# Editing a nanobody against YoeB

The target is the bacterial endoribonuclease YoeB: MKNKHFTENGWKDYLFQKQNDREILKKINLLIADICENGTTGIGKPEPLTGRMEGCWSRRINDKDRLVYCMDDDNIYILSCRFHDD

The starting binder is a 118-residue nanobody: EVQLQESGGGLVQAGGSLRLSCAASGSLSGVFLMGWYRQAPGKQREVVAVIFVGGSPQYVDSVKGRFTISRDNAKNTVYLQMNSLKPEDTAVYYCNVDFVDEDGTQEWGKGTLVTVSS

The predicted pose of the binder on its target:
């Protein structure tokens, strides 16, 4: 099983959902667990990202929110888990 | 089924320290994260610190640098070391676990009171 790391933004997104939306948090936890087991395949329609985010992937949380992550052999890195207007 | 029991609360003066413990009994299979919440009188329960299974500790900004969450897997116990306590840290502190399952299962302890006096 891969180790989980959160960037500062990933943690702030996670904390927001943990405090405000149990249904979204449940989905996030299922997605992270699936990523730890399966990497770039699995639930939530995994898609590779392009451009500045090349090498990272996304999973759908709901119609708006995406879980954005990247990984190496032993680790996953959660970059965001909430819609952001970049 | 998991049962959680907190201990270590009490009355302490501002600037002081306390260490809270949360002993878990029962199966922790499927636990995704463990942590501490707190609830001050008249306020909503809020996250304080969490530790992910297979991950590192995370903190809310108001306690970062003052509080440390840790766990002892041999004892199935989670700790919260609270340093540089302030009156605004006064609250009932609750231990919590989240499971990763389709139901979003959580378990809560009964809470332990921390009172920080001026």
């Amino acid at each position: 099983m891969k180790n989980k790391h959160f960037t500062e933004n990933g943690w702030k997104d996670y904390l927001f959902q943990k405090q405000n939306d149990r249904e979204i948090l449940k989905k996030i936890n299922l997605l992270i667990a699936d990523i730890c087991e399966n990497g770039t395949t699995g639930i939530g329609k995994p898609e590779p990202l392009t451009g500045r985010m090349e090498g990272c992937w996304s999973r759908r949380i709901n119609d708006k929110d995406r879980l954005v992550y990247c990984m190496d052999d032993d680790n996953i890195y959660i970059l965001s888990c909430r819609f952001h207007d970049d | 089924e998991v049962q959680l029991q907190e201990s270590g609360g009490g009355l302490v003066q501002a600037g002081g320290s306390l260490r809270l413990s949360c002993a878990a009994s029962g199966s922790l299979s499927g636990v995704f994260l463990m942590g501490w919440y707190r609830q001050a009188p008249g306020k909503q329960r809020e996250v304080v610190a969490v530790i992910f299974v297979g991950g590192s500790p995370q903190y809310v900004d108001s306690v970062k640098g003052r509080f440390t969450i840790s766990r002892d897997n041999a004892k199935n116990t989670v700790y919260l070391q609270m340093n540089s306590l302030k009156p605004e840290d006064t609250a009932v502190y609750y231990c919590n676990v989240d499971f990763v399952d389709e139901d979003g299962t959580q378990e809560w302890g009964k809470g332990t009171l921390v009172t920080v006096s001026s």

The site runs from the target's N-terminus and first strand (Met1 to Phe6) into a helical stretch (Trp11 to Ala33). It mixes aromatic side chains, such as Phe6, Trp11 and Tyr14, with basic ones, such as Lys4, Lys18 and Arg22. The nanobody meets it with all three CDR loops and some framework.

All structures and binding changes here come from computation, and none has been confirmed by measurement. Numbering is sequential along each chain, with no antibody scheme. Each candidate is built on and compared with the baseline, the best design so far.

1. What is G54R+Y59F likely to do to binding? Likely diminish it. In CDR2, Arg54 keeps glycine's backbone hydrogen bond to target Lys4 and reaches Met1, while Phe59 keeps the backbone bond to Trp11. However, binder Phe52 loses Trp11, and Val53 loses its bond to Lys4. Those losses may outweigh the gains, but neither edit can be blamed separately.

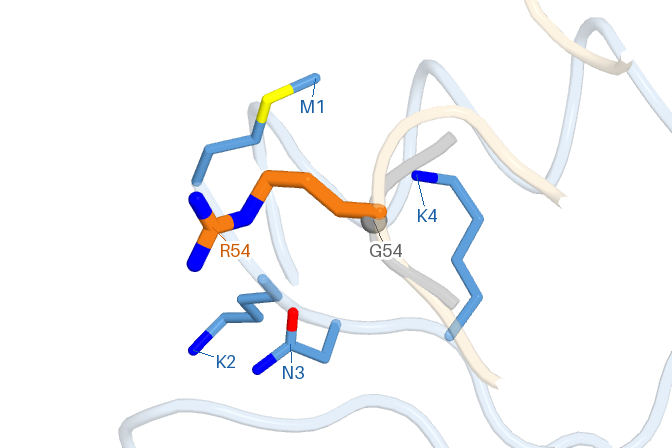
G54R beside target Met1 to Lys4, with the old side chain gray, the new one orange and target residues blue. Only one of the repeated predictions is pictured each time, with dashes for its possible hydrogen bonds; only those that persist from model to model count as bonds in the text.

2. What does V53R+G104Y do to affinity? It is predicted to reduce it sharply, and no reliable complex emerges. Val53 in CDR2 and Gly104 in CDR3 had made backbone hydrogen bonds to target Lys4 and Arg22, respectively. Larger side chains could disturb either loop's fit.

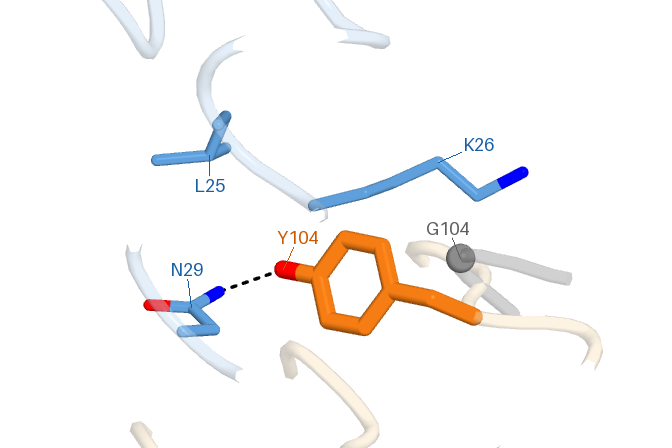
G104Y with target Leu25, Lys26 and Asn29.

3. Does the binder attach better after L33F+G104E? No, it is expected to attach far less well, with no convincing placement on the target. Leu33 in CDR1 had rested against target Tyr14 and Lys18, where a rigid ring may be hard to fit. Both candidates that replace Gly104 fare badly, though each carries a second edit.

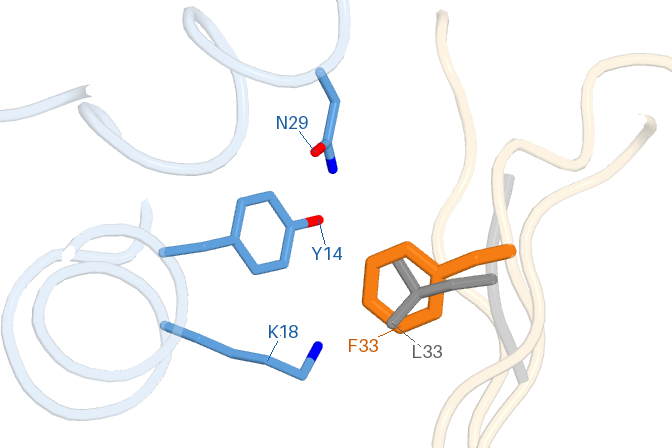
L33F with target Tyr14, Lys18 and Asn29.

4. What does Y59W+Q106Y do to the binder's affinity? It lowers predicted affinity a great deal. Trp59 keeps the backbone bond to target Trp11, and Tyr106 in CDR3 lies against Arg22 as glutamine did. Despite new contacts elsewhere, binder Phe52 loses Trp11 and Gly104 loses Arg22, suggesting that the larger rings unsettle the interface.

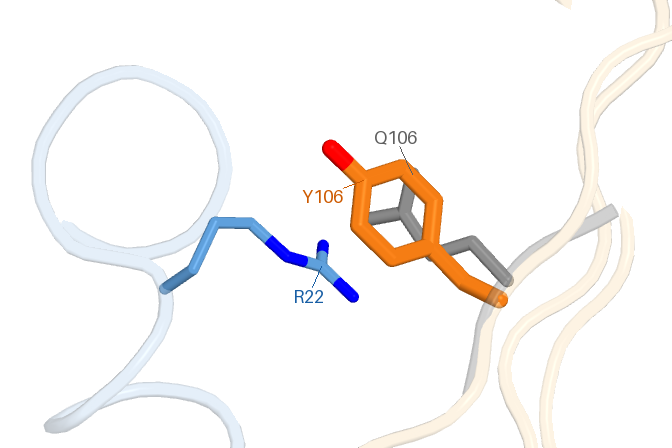
Q106Y beside target Arg22.

5. Does F52H+G55Q affect binding? It seems to: modelled binding weakens greatly, and the binder finds no dependable position. In CDR2, Phe52 had nestled among target Phe6, Trp11 and Tyr14, while Gly55 only grazed Lys4. The more polar histidine may suit that aromatic patch poorly, but the glutamine could also be responsible.

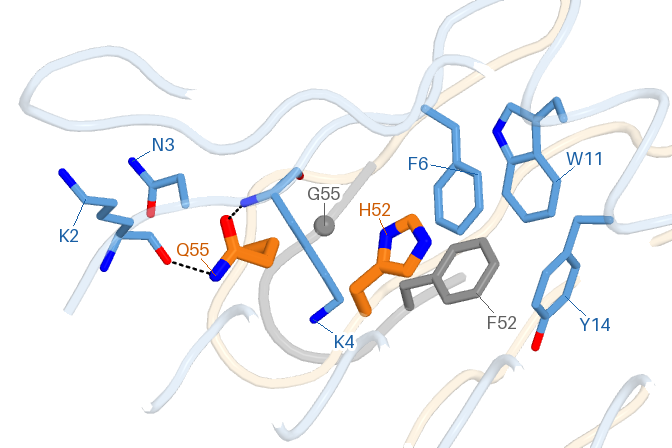
F52H+G55Q with target Lys4, Phe6, Trp11 and Tyr14.

6. How does binding shift, if at all, with Q106E? The prediction shifts downward. Glu106 stays against target Arg22 and adds a salt bridge to it, while framework Val60 loses touch with Leu15. The contacts don't clearly explain the drop, but they do show that a new salt bridge is no guarantee of improvement.

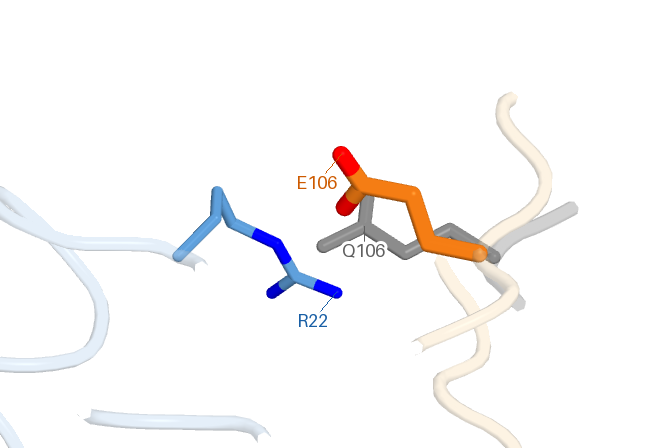
Q106E beside target Arg22.

7. What is F32I likely to do to binding? Likely diminish it. Phe32 in CDR1 spans target Lys4, Asn29, Ile32 and Ala33, whereas isoleucine reaches only Asn29 and Ile32. Binder Tyr59 also loses its backbone bond to Trp11. The broad ring probably covers a surface that the smaller, branched side chain cannot.

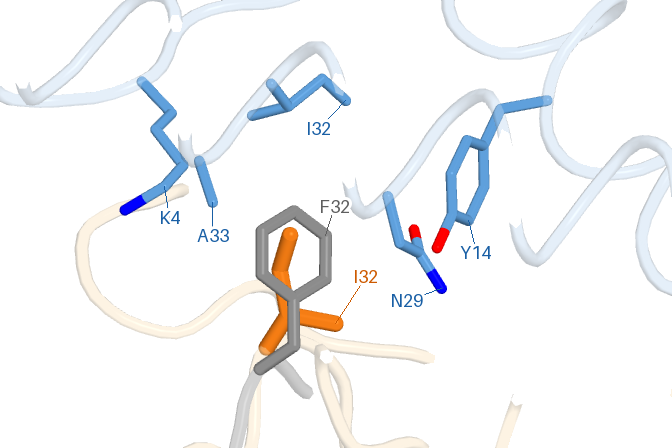
F32I with target Lys4, Tyr14, Asn29, Ile32 and Ala33.

8. What does D98R do to affinity? It is predicted to reduce it severely, leaving no trustworthy bound arrangement. Asp98 in CDR3 had formed a salt bridge with target Lys18. Arginine removes that pairing and brings a positive charge to an already basic surface, so repulsion is a plausible cause.

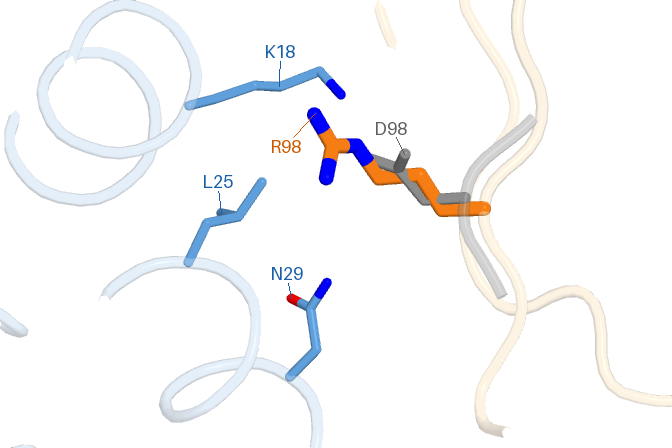
D98R laid onto the earlier design's pose, with target Lys18, Leu25 and Asn29.

9. Does the binder attach better after G55K? No, it is expected to attach much less well, and its placement becomes uncertain. Gly55 hardly met target Lys4, so little direct contact is at stake. CDR2 may need glycine's backbone freedom here, which would also fit the earlier candidate containing G55Q.

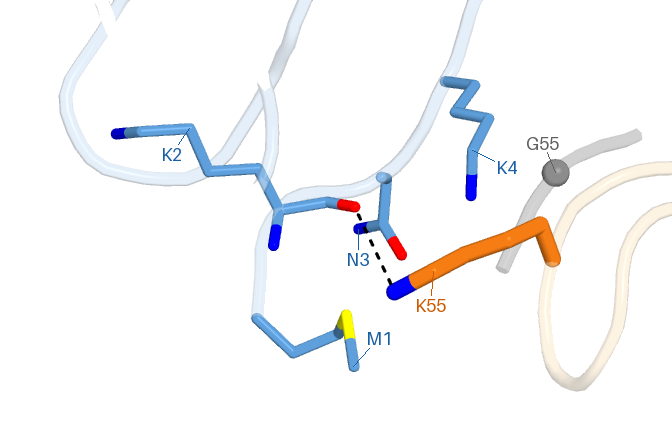
G55K with target Met1 to Lys4.

10. What does L33M+S56E do to the binder's affinity? Nothing meaningful: predicted affinity holds steady. Met33 lies against target Tyr14 and Lys18 as leucine did. In CDR2, Glu56 hydrogen-bonds to target His5, where serine only brushed Lys4, but binder Val100 loses Asn29. The changes may be neutral or may cancel, and the baseline stays.

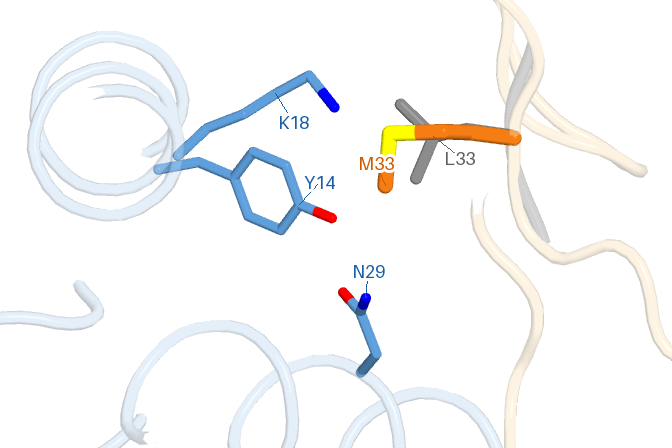
L33M with target Tyr14, Lys18 and Asn29.

11. Does F52D affect binding? It seems to: computed binding weakens drastically, and no credible complex forms. This time position 52 changes alone. A small, charged aspartate is presumably a poor substitute for a ring among target Phe6, Trp11 and Tyr14.

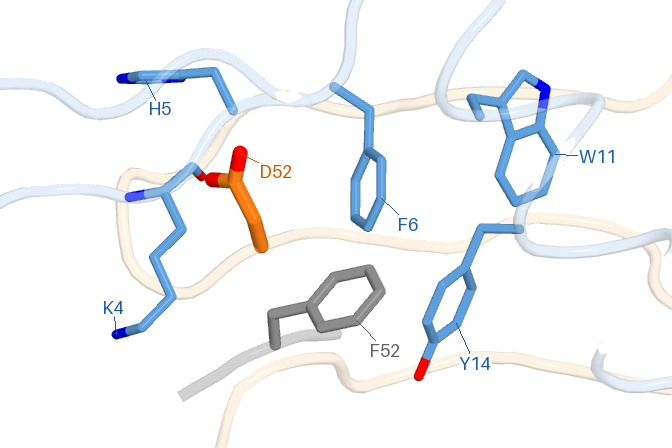
F52D with target Lys4, His5, Phe6, Trp11 and Tyr14.

12. How does binding shift with S56D? The prediction shifts upward, and this candidate becomes the baseline. Asp56 trades serine's glancing contact with target Lys4 for a hydrogen bond to His5. Glutamate made that bond too without a net gain, so either the shorter side chain holds it better or the accompanying L33M masked a benefit.

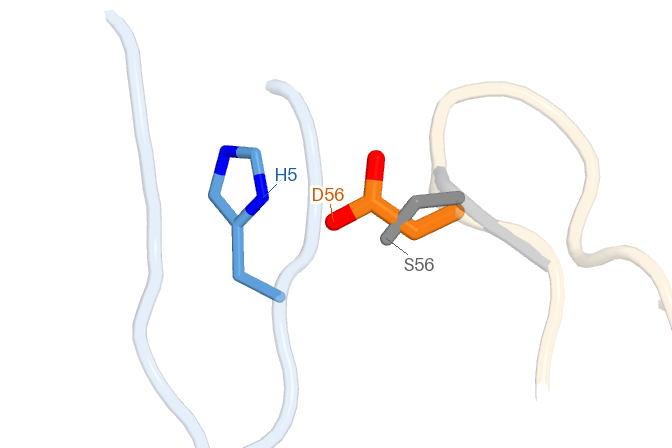
S56D beside target His5.

13. What is G54P+D98E likely to do to binding? Likely enhance it, so both edits are carried forward. Pro54 keeps the backbone bond to target Lys4 and adds contact with Met1 and Asn3, while binder Asp56 draws closer to Lys4 and His5. Glu98 retains the salt bridges to Lys18 and Arg22 that Asp98 makes in the baseline, and also hydrogen-bonds to Asn29. This candidate alone cannot show which edit helps.

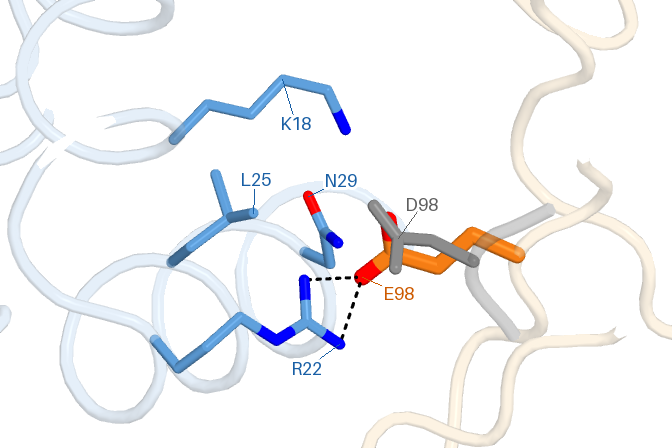
D98E with target Lys18, Arg22, Leu25 and Asn29.

14. What does L33D do to affinity? It raises predicted affinity, and the edit joins the baseline. Leu33 was by now touching only target Tyr14. Aspartate instead forms a salt bridge with Lys18, and neighboring binder Phe32 picks up Tyr14. Charge pairing appears to outweigh the losses, which include the hydrogen bonds from binder Tyr37 to Lys18 and from Glu98 to Asn29.

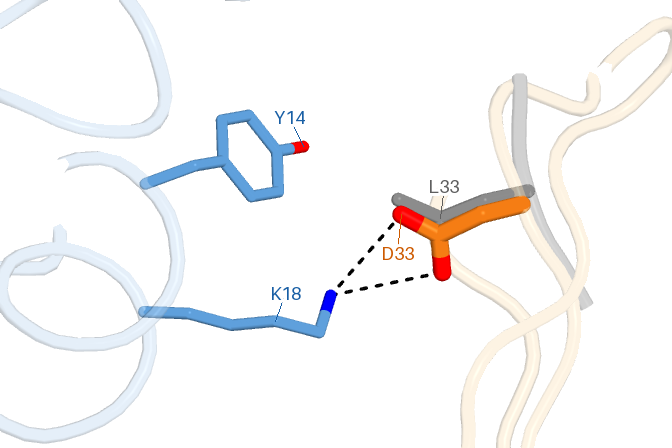
L33D with target Tyr14 and Lys18.

15. Does the binder attach better after P54G? No, it is expected to attach about as before, so the baseline keeps proline. Glycine gives up target Met1 and Asn3 but retains a backbone bond to Lys4. Proline's extra contacts seem to matter little, which points to D98E as the likelier source of their joint gain.

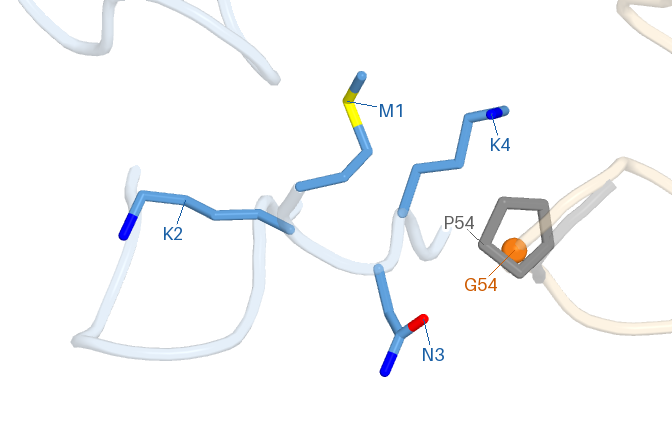
P54G with target Met1 to Lys4.

16. What does F52Y do to the binder's affinity? It lowers predicted affinity, so Phe52 stays. Tyrosine still touches target Lys4, Phe6 and Tyr14 but loses Trp11, and a new hydrogen bond from binder Gln58 to the Phe6 backbone does not compensate. The patch appears to have little tolerance for added polarity, even a hydroxyl.

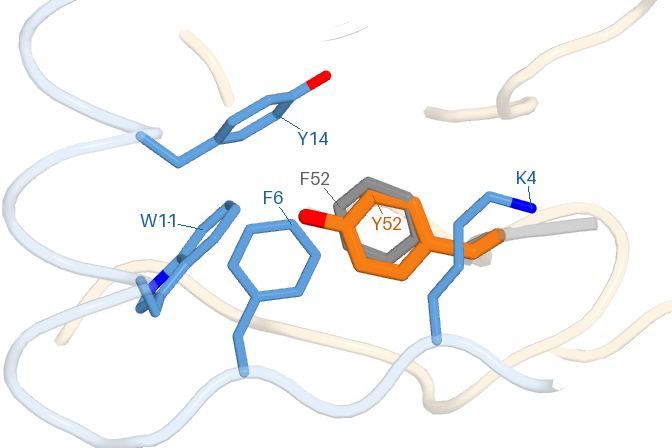
F52Y with target Lys4, Phe6, Trp11 and Tyr14.

The best design carries L33D+G54P+S56D+D98E. It is predicted to bind far better than the start, with a confidently modelled interface.

Its sequence is: EVQLQESGGGLVQAGGSLRLSCAASGSLSGVFDMGWYRQAPGKQREVVAVIFVPGDPQYVDSVKGRFTISRDNAKNTVYLQMNSLKPEDTAVYYCNVEFVDEDGTQEWGKGTLVTVSS

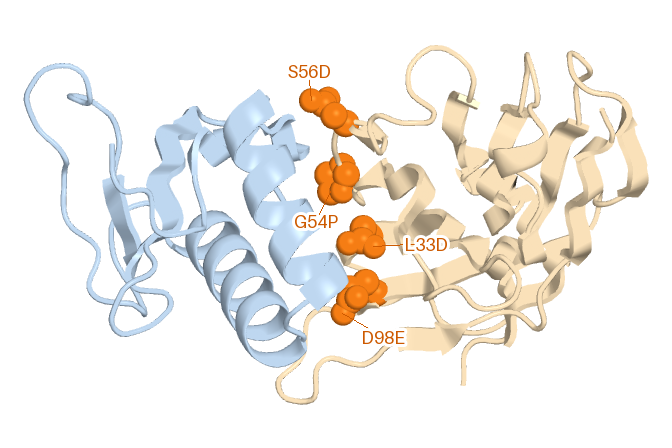
The whole final complex, with the target pale blue, the binder pale orange and side chains that differ from the start as orange spheres.

The predictions favor phenylalanine at two binder positions: 52, against target Phe6, Trp11 and Tyr14, and 32, reaching from Lys4 to Asn29 and Ile32. Around these anchors they favor well-placed acids: Asp33 for target Lys18, Glu98 for Lys18 and Arg22, and Asp56 for His5. Binder position 54 supplies a backbone bond to Lys4, and either glycine or proline serves.

They disfavor a polar side chain at 52, isoleucine at 32, and a positive one at 55 or 98. Gly55 looks best left alone, as does Gly104, although the evidence there comes only from paired edits. Negative charge does not help everywhere on this basic surface: beside target Arg22, the predictions prefer the binder's neutral Gln106 to glutamate.